Target, a GNAT family N-acetyltransferase: MSEIKPVSLLERRRFALEDDGMIIGAAHFRDFEGATGIERIFFHTTVDEEYGGQGLASTMVKFALENTIASGAKIVAVCPYVKNYVAKHREYDQHLVQPTKAHLDILPRD

Starting antibody Fv: VH: EVQLVESGGGLVQPGGSLRLSCAASGFKEKIKVMTWVRQAPGKGLEWVSVIYGRSRTNYADSVKGRFTISRHNSKNTLFLQMNSLRAEDTAVYYCARSNGFGDFVVWGQGTTVTVSS VL: DIQMTQSPSSLSASVGDRVTITCRASQSIYDELNWYQQKPGKAPKLLIFAADKLLTGAPSRFSGSGSGTDFTLTISSLQPEDFATYYCQQEASIRPHTFGQGTKLEIK

Co-folded model of the target and the binder:
């Protein structure tokens, strides 16, 4: 049985899902230097359509948020998936920072 | 030291076949992702095919249906079976290693394929 | 497929010049862009990954910038060994990893 697992790719500003060497999903982020430390902005979440419907995005986002908290950073939820995730999973509430114009200004353009 | 060495290139007529090999050595861990990239004379780089893990593959549209990538995992050897060769397949063929992102950190020296009548 | 367009296709410059090469993607690739240097008769070498991350060991005069569809490779002060062809490449994980056509940098 192939094992799909989340991985940290911090030098590439993302967390990802790996299936036997293949990257099949990613949660992209940018770090913002806030007043009290790093605020990690999650702005784009994707999982390959062939892998949809398996709860893989939630697995990856859980991994990403837990690693972010463990590093001492706050969470800024910009992409719809991460917004919905933290709305359902209130254990993250104390780690959230609301998005600001300054946050949005450093994100990659479409 | 880490090395990729291609072989199997040569001169072949249109419609012919060749099988390229890429031998990997000096790597301390199992290589998960292997790729073929080609370069026609005086032209740019063109991604050709990738194999992930044991057998998951993808191909450029220009070679799909004609080329088959495969690997012998126990020998760390990558293959490219090229069938129905055309003049536009003339190129230096490189094998390259990545970690699934497409950033090719290790390259071989290349093997030359010439398709000419 | 995502098309990658480099400009210029070639340029001439002198040692010490600041050189800028651009790459445009046909759709947003966020920061999933790599830059390679290739000298005649040699395999390409990776210089920059994730748009702006310099590979360990690459000279600090090289830098990358950009996101979305527009990307730039900059050489701050050209050295004799920098005369080569430069390629951008998008790294979308499942799709073909397409390269730009290349930019040939020649000594003036």
């Amino acid at each position: 049985m192939s094992e799909i697992k989340p991985v940290s790719l911090l030098e590439r500003r993302r967390f990802a899902l790996e299936d036997d060497g293949m990257i099949i999903g990613a949660a992209h982020f940018r770090d913002f230097e806030g007043a009290t430390g790093i605020e990690r902005i999650f702005f784009h979440t994707t999982v390959d359509e062939e892998y949809g419907g398996q709860g893989l995005a939630s697995t990856m986002v859980k991994f990403a948020l837990e690693n972010t908290i463990a590093s001492g950073a706050k969470i800024v939820a910009v992409c719809p998936y991460v917004k919905n995730y933290v709305a359902k999973h209130r254990e993250y509430d104390q780690h959230l920072v609301q998005p600001t114009k300054a946050h949005l200004d450093i994100l990659p353009r479409d | 030291e880490v090395q990729l060495v291609e072989s199997g290139g040569g001169l072949v007529q249109p419609g012919g076949s060749l099988r390229l090999s890429c031998a990997a050595s000096g790597f301390k861990e199992k290589i998960k992702v292997m790729t073929w990239v080609r370069q026609a004379p005086g032209k740019g780089l063109e991604w050709v095919s990738v194999i992930y893990g044991r057998s998951r593959t993808n191909y450029a549209d220009s070679v799909k249906g004609r080329f088959t990538i495969s690997r012998h995992n126990s020998k760390n050897t990558l293959f490219l079976q090229m069938n129905s060769l055309r003049a536009e397949d003339t190129a230096v063929y490189y094998c390259a290693r990545s970690n699934g992102f497409g950033d090719f950190v290790v390259w071989g020296q290349g093997t030359t394929v010439t398709v000419s009548s | 497929d995502i098309q990658m367009t480099q400009s210029p296709s070639s340029l001439s410059a002198s040692v010490g010049d600041r050189v800028t090469i651009t790459c445009r993607a046909s759709q947003s690739i966020y920061d999933e862009l790599n830059w390679y240097q290739q000298k005649p008769g040699k395999a390409p070498k990776l210089l920059i990954f994730a748009a702006d991350k310099l590979l360990t060991g690459a000279p600090s005069r090289f830098s990358g910038s950009g996101s979305g569809t527009d990307f730039t490779l900059t050489i701050s002060s050209l050295q004799p060994e920098d005369f080569a062809t430069y390629y951008c490449q998008q790294e979308a994980s499942i799709r073909p990893h397409t390269f730009g056509q290349g930019t040939k940098l020649e000594i003036k």

The site combined an arginine-rich stretch (Arg12 to Arg14), exposed hydrophobic residues (Met22 to Ile24), a neighboring strand bearing Phe43 and His44, and acidic residues including Asp19, Asp48 and Glu50. Target residues are unprefixed; H: and L: mark the binder's heavy and light chains, each numbered sequentially. All complexes were modeled, and all binding outcomes are predictions rather than measurements.

Trial 1 combined H:Gly100Asp, L:Phe49Lys, L:Lys53Arg and L:Ser93Thr. Originally, H:Gly100 grazed Gly21 and Ile23, L:Phe49 lay against Glu11 and Arg12, L:Lys53 sat near Arg13, and L:Ser93 hydrogen-bonded to the Ile23 backbone. Carrying these mutations, the modeled complex appeared less stable than the incumbent, the best design so far. L:Lys49 paired with Glu11, but H:Asp100 approached the like-charged Glu18 and L:Thr93 lost the hydrogen bond, possibly outweighing that gain.

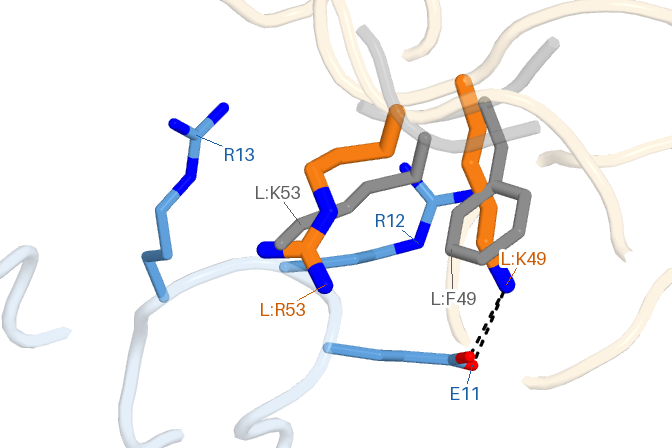
L:Phe49Lys and L:Lys53Arg beside Glu11, Arg12 and Arg13, with old side chains gray, new ones orange and target residues blue. Throughout, dashed lines are the polar contacts of just the one model drawn; some don't hold up in repeat predictions, and the text doesn't count them.

Trial 2 introduced H:Gly100Ser, L:Tyr30Pro, L:Asp52Tyr and L:Glu91Leu. In CDR-L1, L:Tyr30 had contacted Phe43 and hydrogen-bonded to His44, while L:Asp52 and L:Glu91 formed salt bridges with Arg13 and Arg14, respectively. Predicted affinity was about the same, and the incumbent stayed. Those polar bonds disappeared, perhaps offset by L:Pro30 resting on His28, Phe43 and His44, and L:Tyr52 on Arg13.

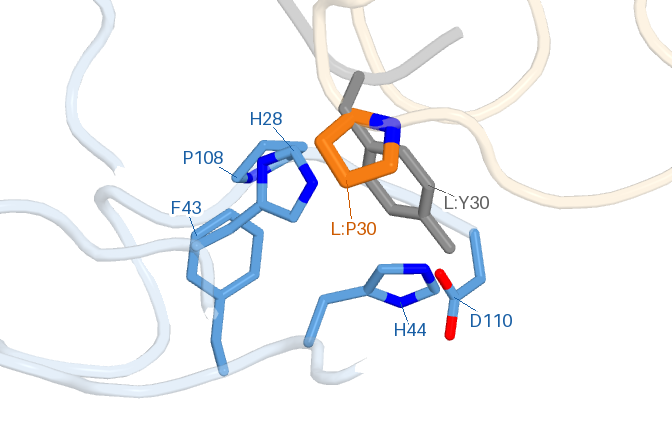
L:Tyr30Pro near His28, Phe43 and His44.

Trial 3 tested L:Ile94Phe in CDR-L3, where isoleucine touched Met22 and Asp48. Of incumbent and variant, neither was the better predicted binder, so isoleucine remained. The ring reached Ile24, Val47 and Asp48 but left Met22, apparently trading one hydrophobic contact for another.

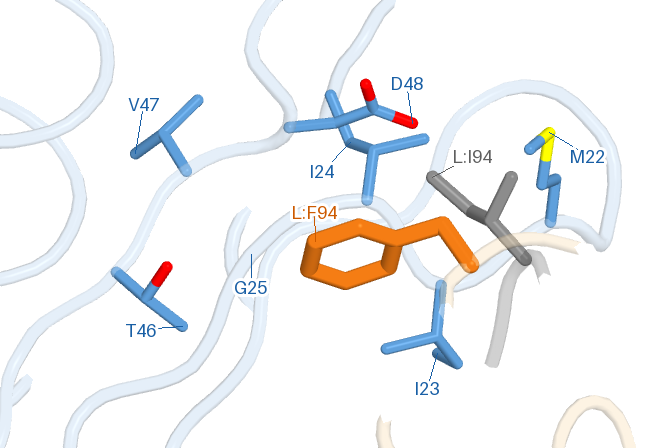
L:Ile94Phe amid Met22, Ile24, Val47 and Asp48.

Trial 4 made L:Glu32Ala, removing a salt bridge with Arg14 and a hydrogen bond to His28. With alanine, the binder was predicted to grip about equally well, and the mutation was not kept. L:Ala32 only grazed Arg14; L:Asp31 and L:Glu91 also paired with that arginine, possibly making the glutamate redundant.

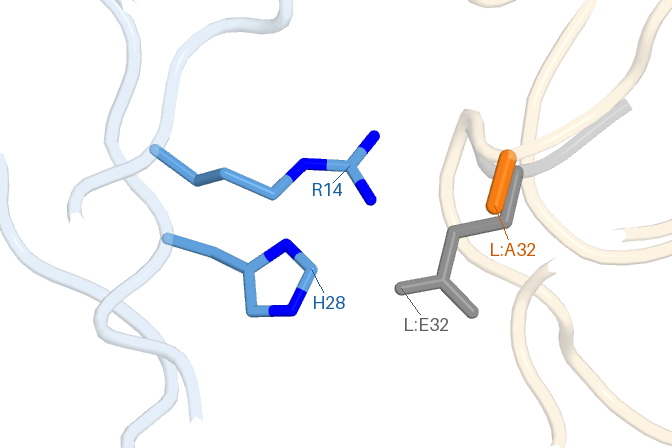
L:Glu32Ala beside Arg14 and His28.

Trial 5 examined H:Arg56Lys and H:Asn58Lys in CDR-H2. The arginine bridged Asp19 and Glu50 and contacted Met22 and Tyr51; the asparagine had no stable contact. Predicted binding was enhanced, and this variant became the incumbent. H:Lys56 retained all those partners except Glu50, while H:Lys58 brushed Met22. Extra positive charge near an acidic patch may have helped, although neither mutation was isolated.

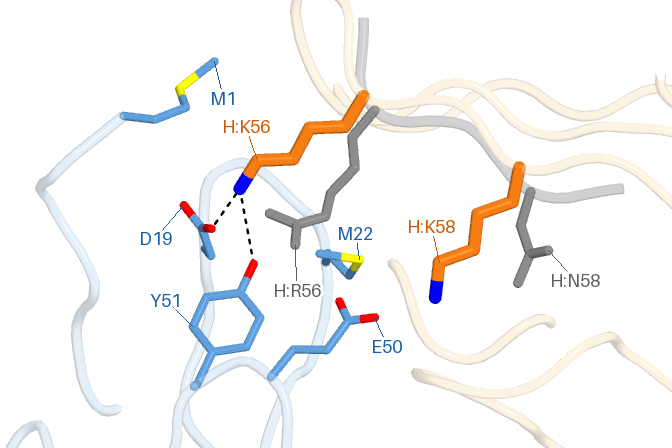
H:Arg56Lys and H:Asn58Lys near Asp19, Met22, Glu50 and Tyr51.

Trial 6 paired H:Asp103Trp, replacing a salt bridge to Arg12, with L:Phe49Met, replacing the framework ring against Glu11 and Arg12. The modeled complex appeared far less stable than the incumbent, and both were discarded. H:Trp103 lay against Arg12, but L:Met49 and H:Phe101 lost contact with it. Disruption of the charged and aromatic surroundings of Arg12 was a plausible cause.

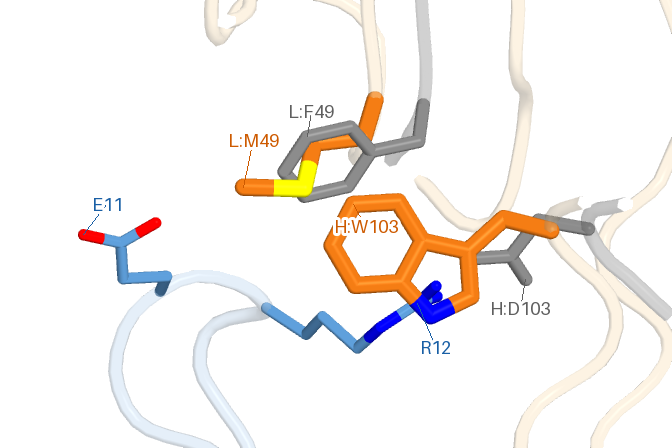
L:Phe49Met and H:Asp103Trp beside Glu11 and Arg12.

Trial 7 combined H:Ile31Pro, H:Gly102Gln, L:Ala92Tyr and L:Ile94Phe. Only L:Ile94 had held stable contacts, now with Ile24 and Asp48. After these mutations, predicted affinity was higher, and all were carried forward. L:Tyr92 hydrogen-bonded to His44, and L:Phe94 spread across Ile23 to Gly25 and Thr46 to Asp48. H:Gln102 grazed Met22, and H:Pro31 made no lasting contact. Broader CDR-L3 coverage probably contributed, although phenylalanine alone had been neutral earlier.

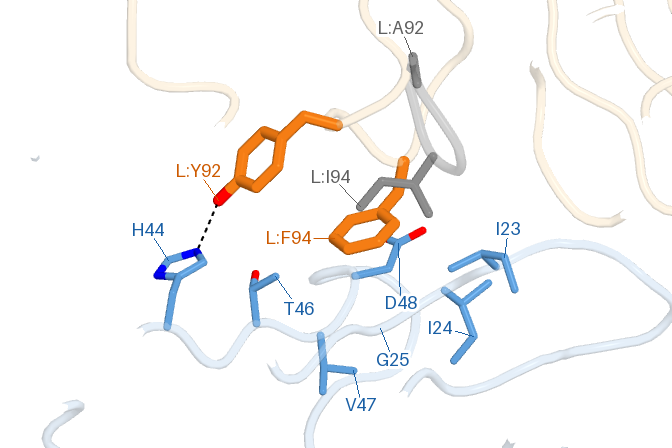
L:Ile94Phe and L:Ala92Tyr near Ile23 to Gly25, His44 and Thr46 to Asp48.

Trial 8 applied L:Glu32Ala to the new incumbent, in which the glutamate pressed against and bonded with both Arg14 and His28. Of the two designs, the better predicted binder was the variant, which became the incumbent. Alanine again scarcely reached Arg14, but L:Glu91 recovered a salt bridge to it lost in trial 7, and L:Tyr30 gained Pro108. The smaller residue may have relieved crowding in this background, which would explain the contrast with trial 4.

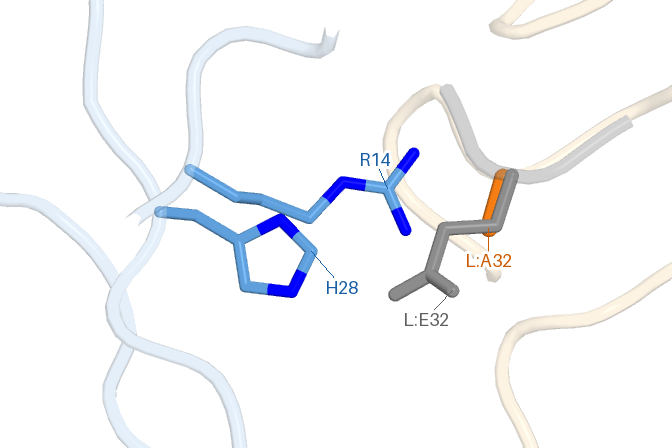
L:Glu32Ala next to Arg14 and His28.

Trial 9 tested H:Gly100Leu in CDR-H3, where glycine now formed a backbone hydrogen bond with Ile23. With leucine, the modeled grip was about the same, and glycine stayed. The bond was lost and leucine only skimmed Leu9 and Ile23, but H:Lys32 regained a salt bridge with Glu18, perhaps compensating.

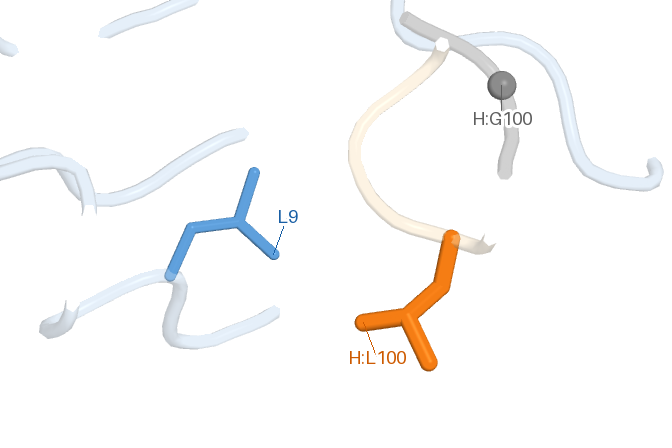
H:Gly100Leu near Leu9, with the old binder superimposed on the new pose.

Trial 10 examined H:Gly100Leu with H:Asp103Glu, altering the residues bonded to Ile23 and Arg12, respectively. Predicted binding was essentially unaffected, and the incumbent stood. Glutamate preserved the salt bridge, and leucine settled against Leu9, Glu18, Gly21 and Ile23. Lost heavy-chain packing on Asp19, Asp20 and Met22 may have canceled that gain.

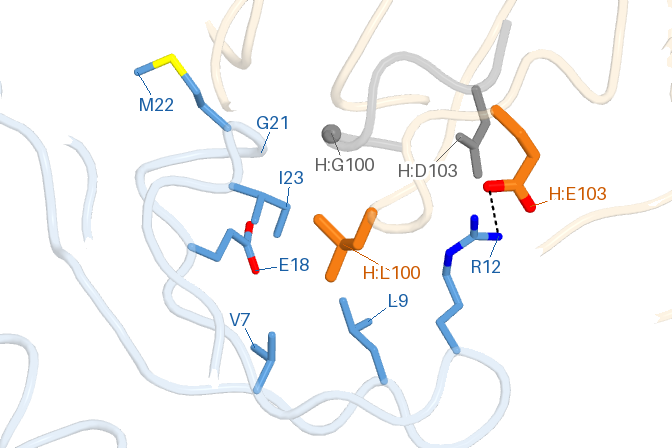
H:Gly100Leu and H:Asp103Glu near Leu9, Arg12, Glu18, Gly21 and Ile23.

Trial 11 combined H:Asn99Leu, at a residue grazing Arg12 and Gly21, with H:Asp103Glu, at the salt bridge to Arg12. The modeled complex appeared as stable as the incumbent, which was retained. Neither new side chain held a target contact, suggesting that this bridge was dispensable or was offset by a new one between L:Asp31 and Arg30.

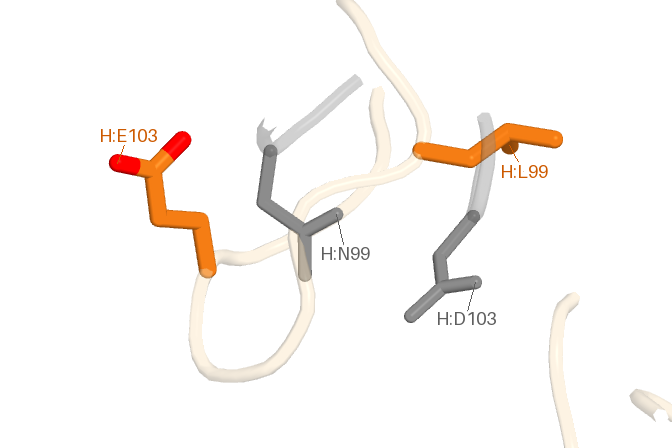
H:Asp103Glu and H:Asn99Leu, with the old binder superimposed on the new pose and no target residue close enough to draw.

Trial 12 introduced L:Asp52Lys, reversing the charge paired with Arg13, and L:Phe94His, replacing the ring spanning Ile23 to Gly25 and Thr46 to Asp48. Predicted affinity was much lower, and the variant was dropped. L:Lys52 made no stable contact, and L:Ala50 lost its backbone hydrogen bond to Arg13. L:His94 touched Met22 and hydrogen-bonded to Asp48 but abandoned the broad patch. Both charge repulsion and lost hydrophobic burial could have contributed.

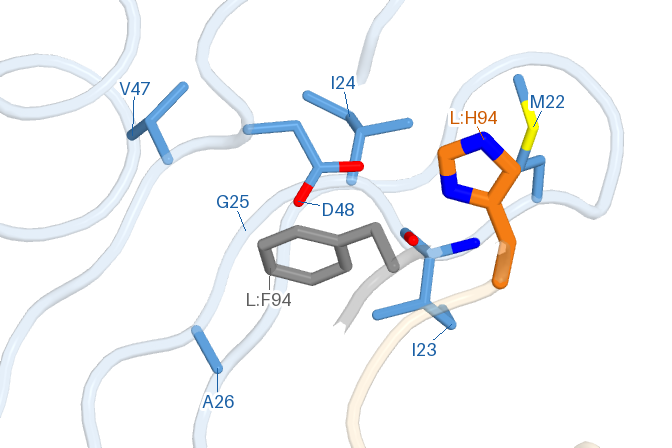
L:Phe94His near Met22 to Ala26, Val47 and Asp48.

Trial 13 combined H:Lys56Arg, L:Tyr30Ile, L:Ala50Ile and L:Phe94Leu. H:Lys56 had bonded with Ser2, Asp19 and Asp20; L:Tyr30 contacted Phe43, His44 and Pro108; L:Ala50 adjoined Arg12 and Arg13; and L:Phe94 covered its patch. Of the two designs, the incumbent was by far the better predicted binder and remained. H:Arg56 kept only Asp19, L:Ile30 could not hydrogen-bond to His44, and L:Leu94 reached only Ile24 and Asp48. L:Ile50 kept its contacts, but L:Phe49 left Glu11. These losses probably accumulated.

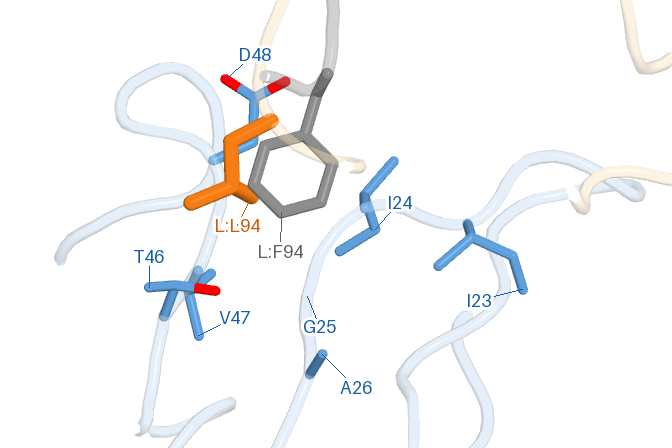
L:Phe94Leu beside Ile23 to Ala26 and Thr46 to Asp48.

Trial 14 paired H:Gly100Leu, at the backbone bond to Ile23, with L:Arg95His, at salt bridges to Asp48 and Glu50. The variant was predicted to grip about equally well and was not adopted. Leucine rested on Glu18, while histidine merely brushed Asp48. Salt bridges gained from H:Lys32 to Glu18 and from L:Asp31 to Arg30 may have balanced the losses.

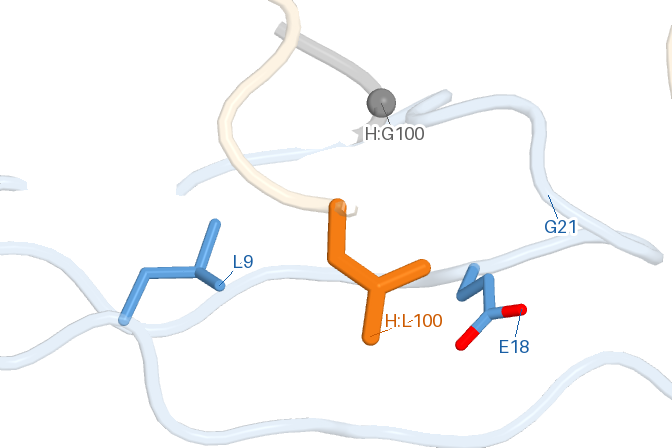
H:Gly100Leu near Leu9, Glu18 and Gly21, with the old binder superimposed on the new pose.

Trial 15 examined L:Ala50Leu in CDR-L2, where alanine lay against Arg12 and made a backbone hydrogen bond to Arg13. Predicted binding was diminished, so alanine stayed. Leucine kept both contacts, but L:Phe49 lost Glu11 and L:Glu91 lost Arg14, suggesting that the added bulk disturbed neighboring interactions.

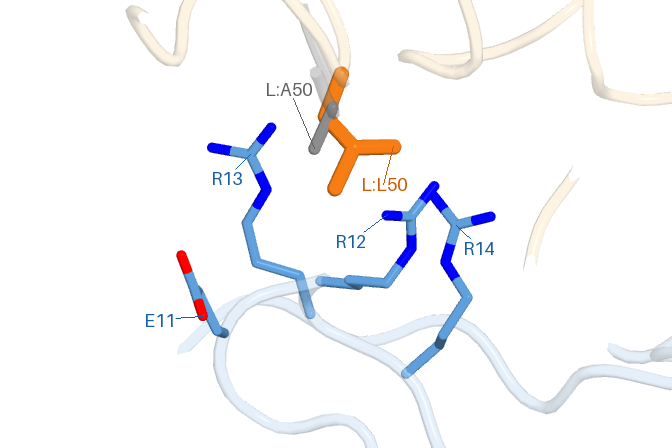
L:Ala50Leu beside Glu11 to Arg14.

Trial 16 combined H:Phe101Asp, H:Asp103Glu, L:Ala50Tyr and L:Asp52Trp. H:Phe101 had nestled among Leu9, Arg12, Arg14 and Ile23, while the others engaged Arg12 or Arg13. Carrying these mutations, the modeled complex appeared far less stable, and the incumbent stood. H:Glu103 kept its salt bridge, but H:Asp101 touched only Arg12, and both L:Tyr50 and L:Trp52 lost their bonds to Arg13. Lost hydrophobic contact and crowding in CDR-L2 were likely contributors.

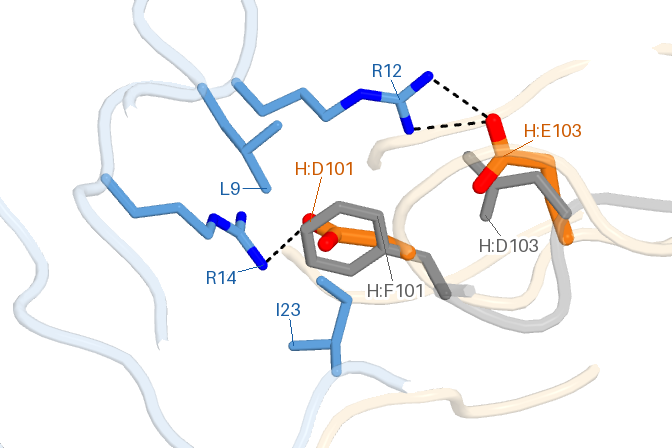
H:Phe101Asp and H:Asp103Glu near Leu9, Arg12, Arg14 and Ile23.

Trial 17 introduced H:Arg54Leu, H:Phe101Tyr, H:Asp103Tyr and L:Ser28Leu. H:Arg54 had no stable contact, H:Phe101 and H:Asp103 both engaged Arg12, and L:Ser28 contacted Arg109 and Asp110. Predicted affinity was about the same, leaving the incumbent in place. H:Tyr101 retained only Leu9, H:Tyr103 lay against Arg12, and L:Leu28 exchanged a hydrogen bond for packing on Arg109. The contacts did not readily explain this tolerance.

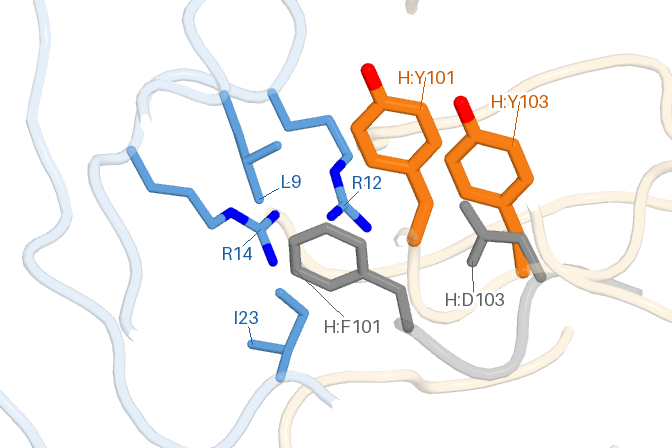
H:Phe101Tyr and H:Asp103Tyr near Leu9, Arg12, Arg14 and Ile23.

The best design overall came from trial 8. It carried H:Ile31Pro, H:Arg56Lys, H:Asn58Lys, H:Gly102Gln, L:Glu32Ala, L:Ala92Tyr and L:Ile94Phe, had a confidently modeled interface, and was predicted to bind far better than the start.

Final design: VH: EVQLVESGGGLVQPGGSLRLSCAASGFKEKPKVMTWVRQAPGKGLEWVSVIYGRSKTKYADSVKGRFTISRHNSKNTLFLQMNSLRAEDTAVYYCARSNGFQDFVVWGQGTTVTVSS VL: DIQMTQSPSSLSASVGDRVTITCRASQSIYDALNWYQQKPGKAPKLLIFAADKLLTGAPSRFSGSGSGTDFTLTISSLQPEDFATYYCQQEYSFRPHTFGQGTKLEIK

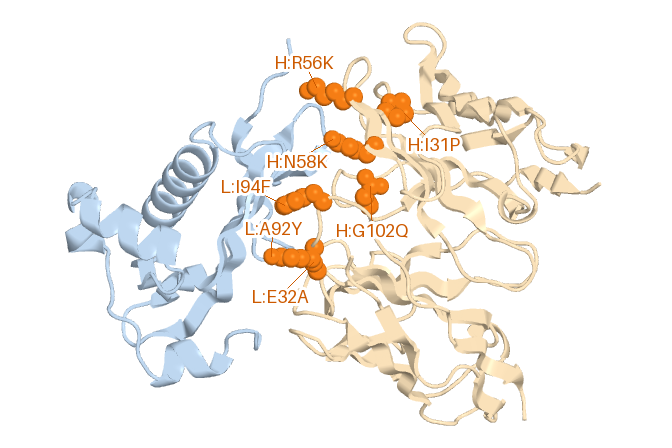
The final complex, with the target pale blue, the binder pale orange and side chains differing from the start as orange spheres.

Overall, the predictions favored broad aromatic contacts flanked by complementary charges. L:Phe94 covered the strands around Ile24 and Val47, L:Tyr30 and L:Tyr92 engaged His44, and L:Phe49 and H:Phe101 flanked Arg12. Lysines at H:56 and H:58 suited Asp19, Asp20 and Glu50, while L:Asp31, L:Asp52, L:Glu91 and H:Asp103 met the arginine stretch, although several salt bridges proved replaceable. Small side chains were preferred at L:50 and, in the later background, L:32, and enlarging H:100 brought no gain.

The clearest change to avoid was added bulk at L:50. The predictions also disfavored designs with nonaromatic residues at L:49 or H:101, histidine or leucine at L:94, or lysine at L:52, but each of these was tested only alongside other mutations.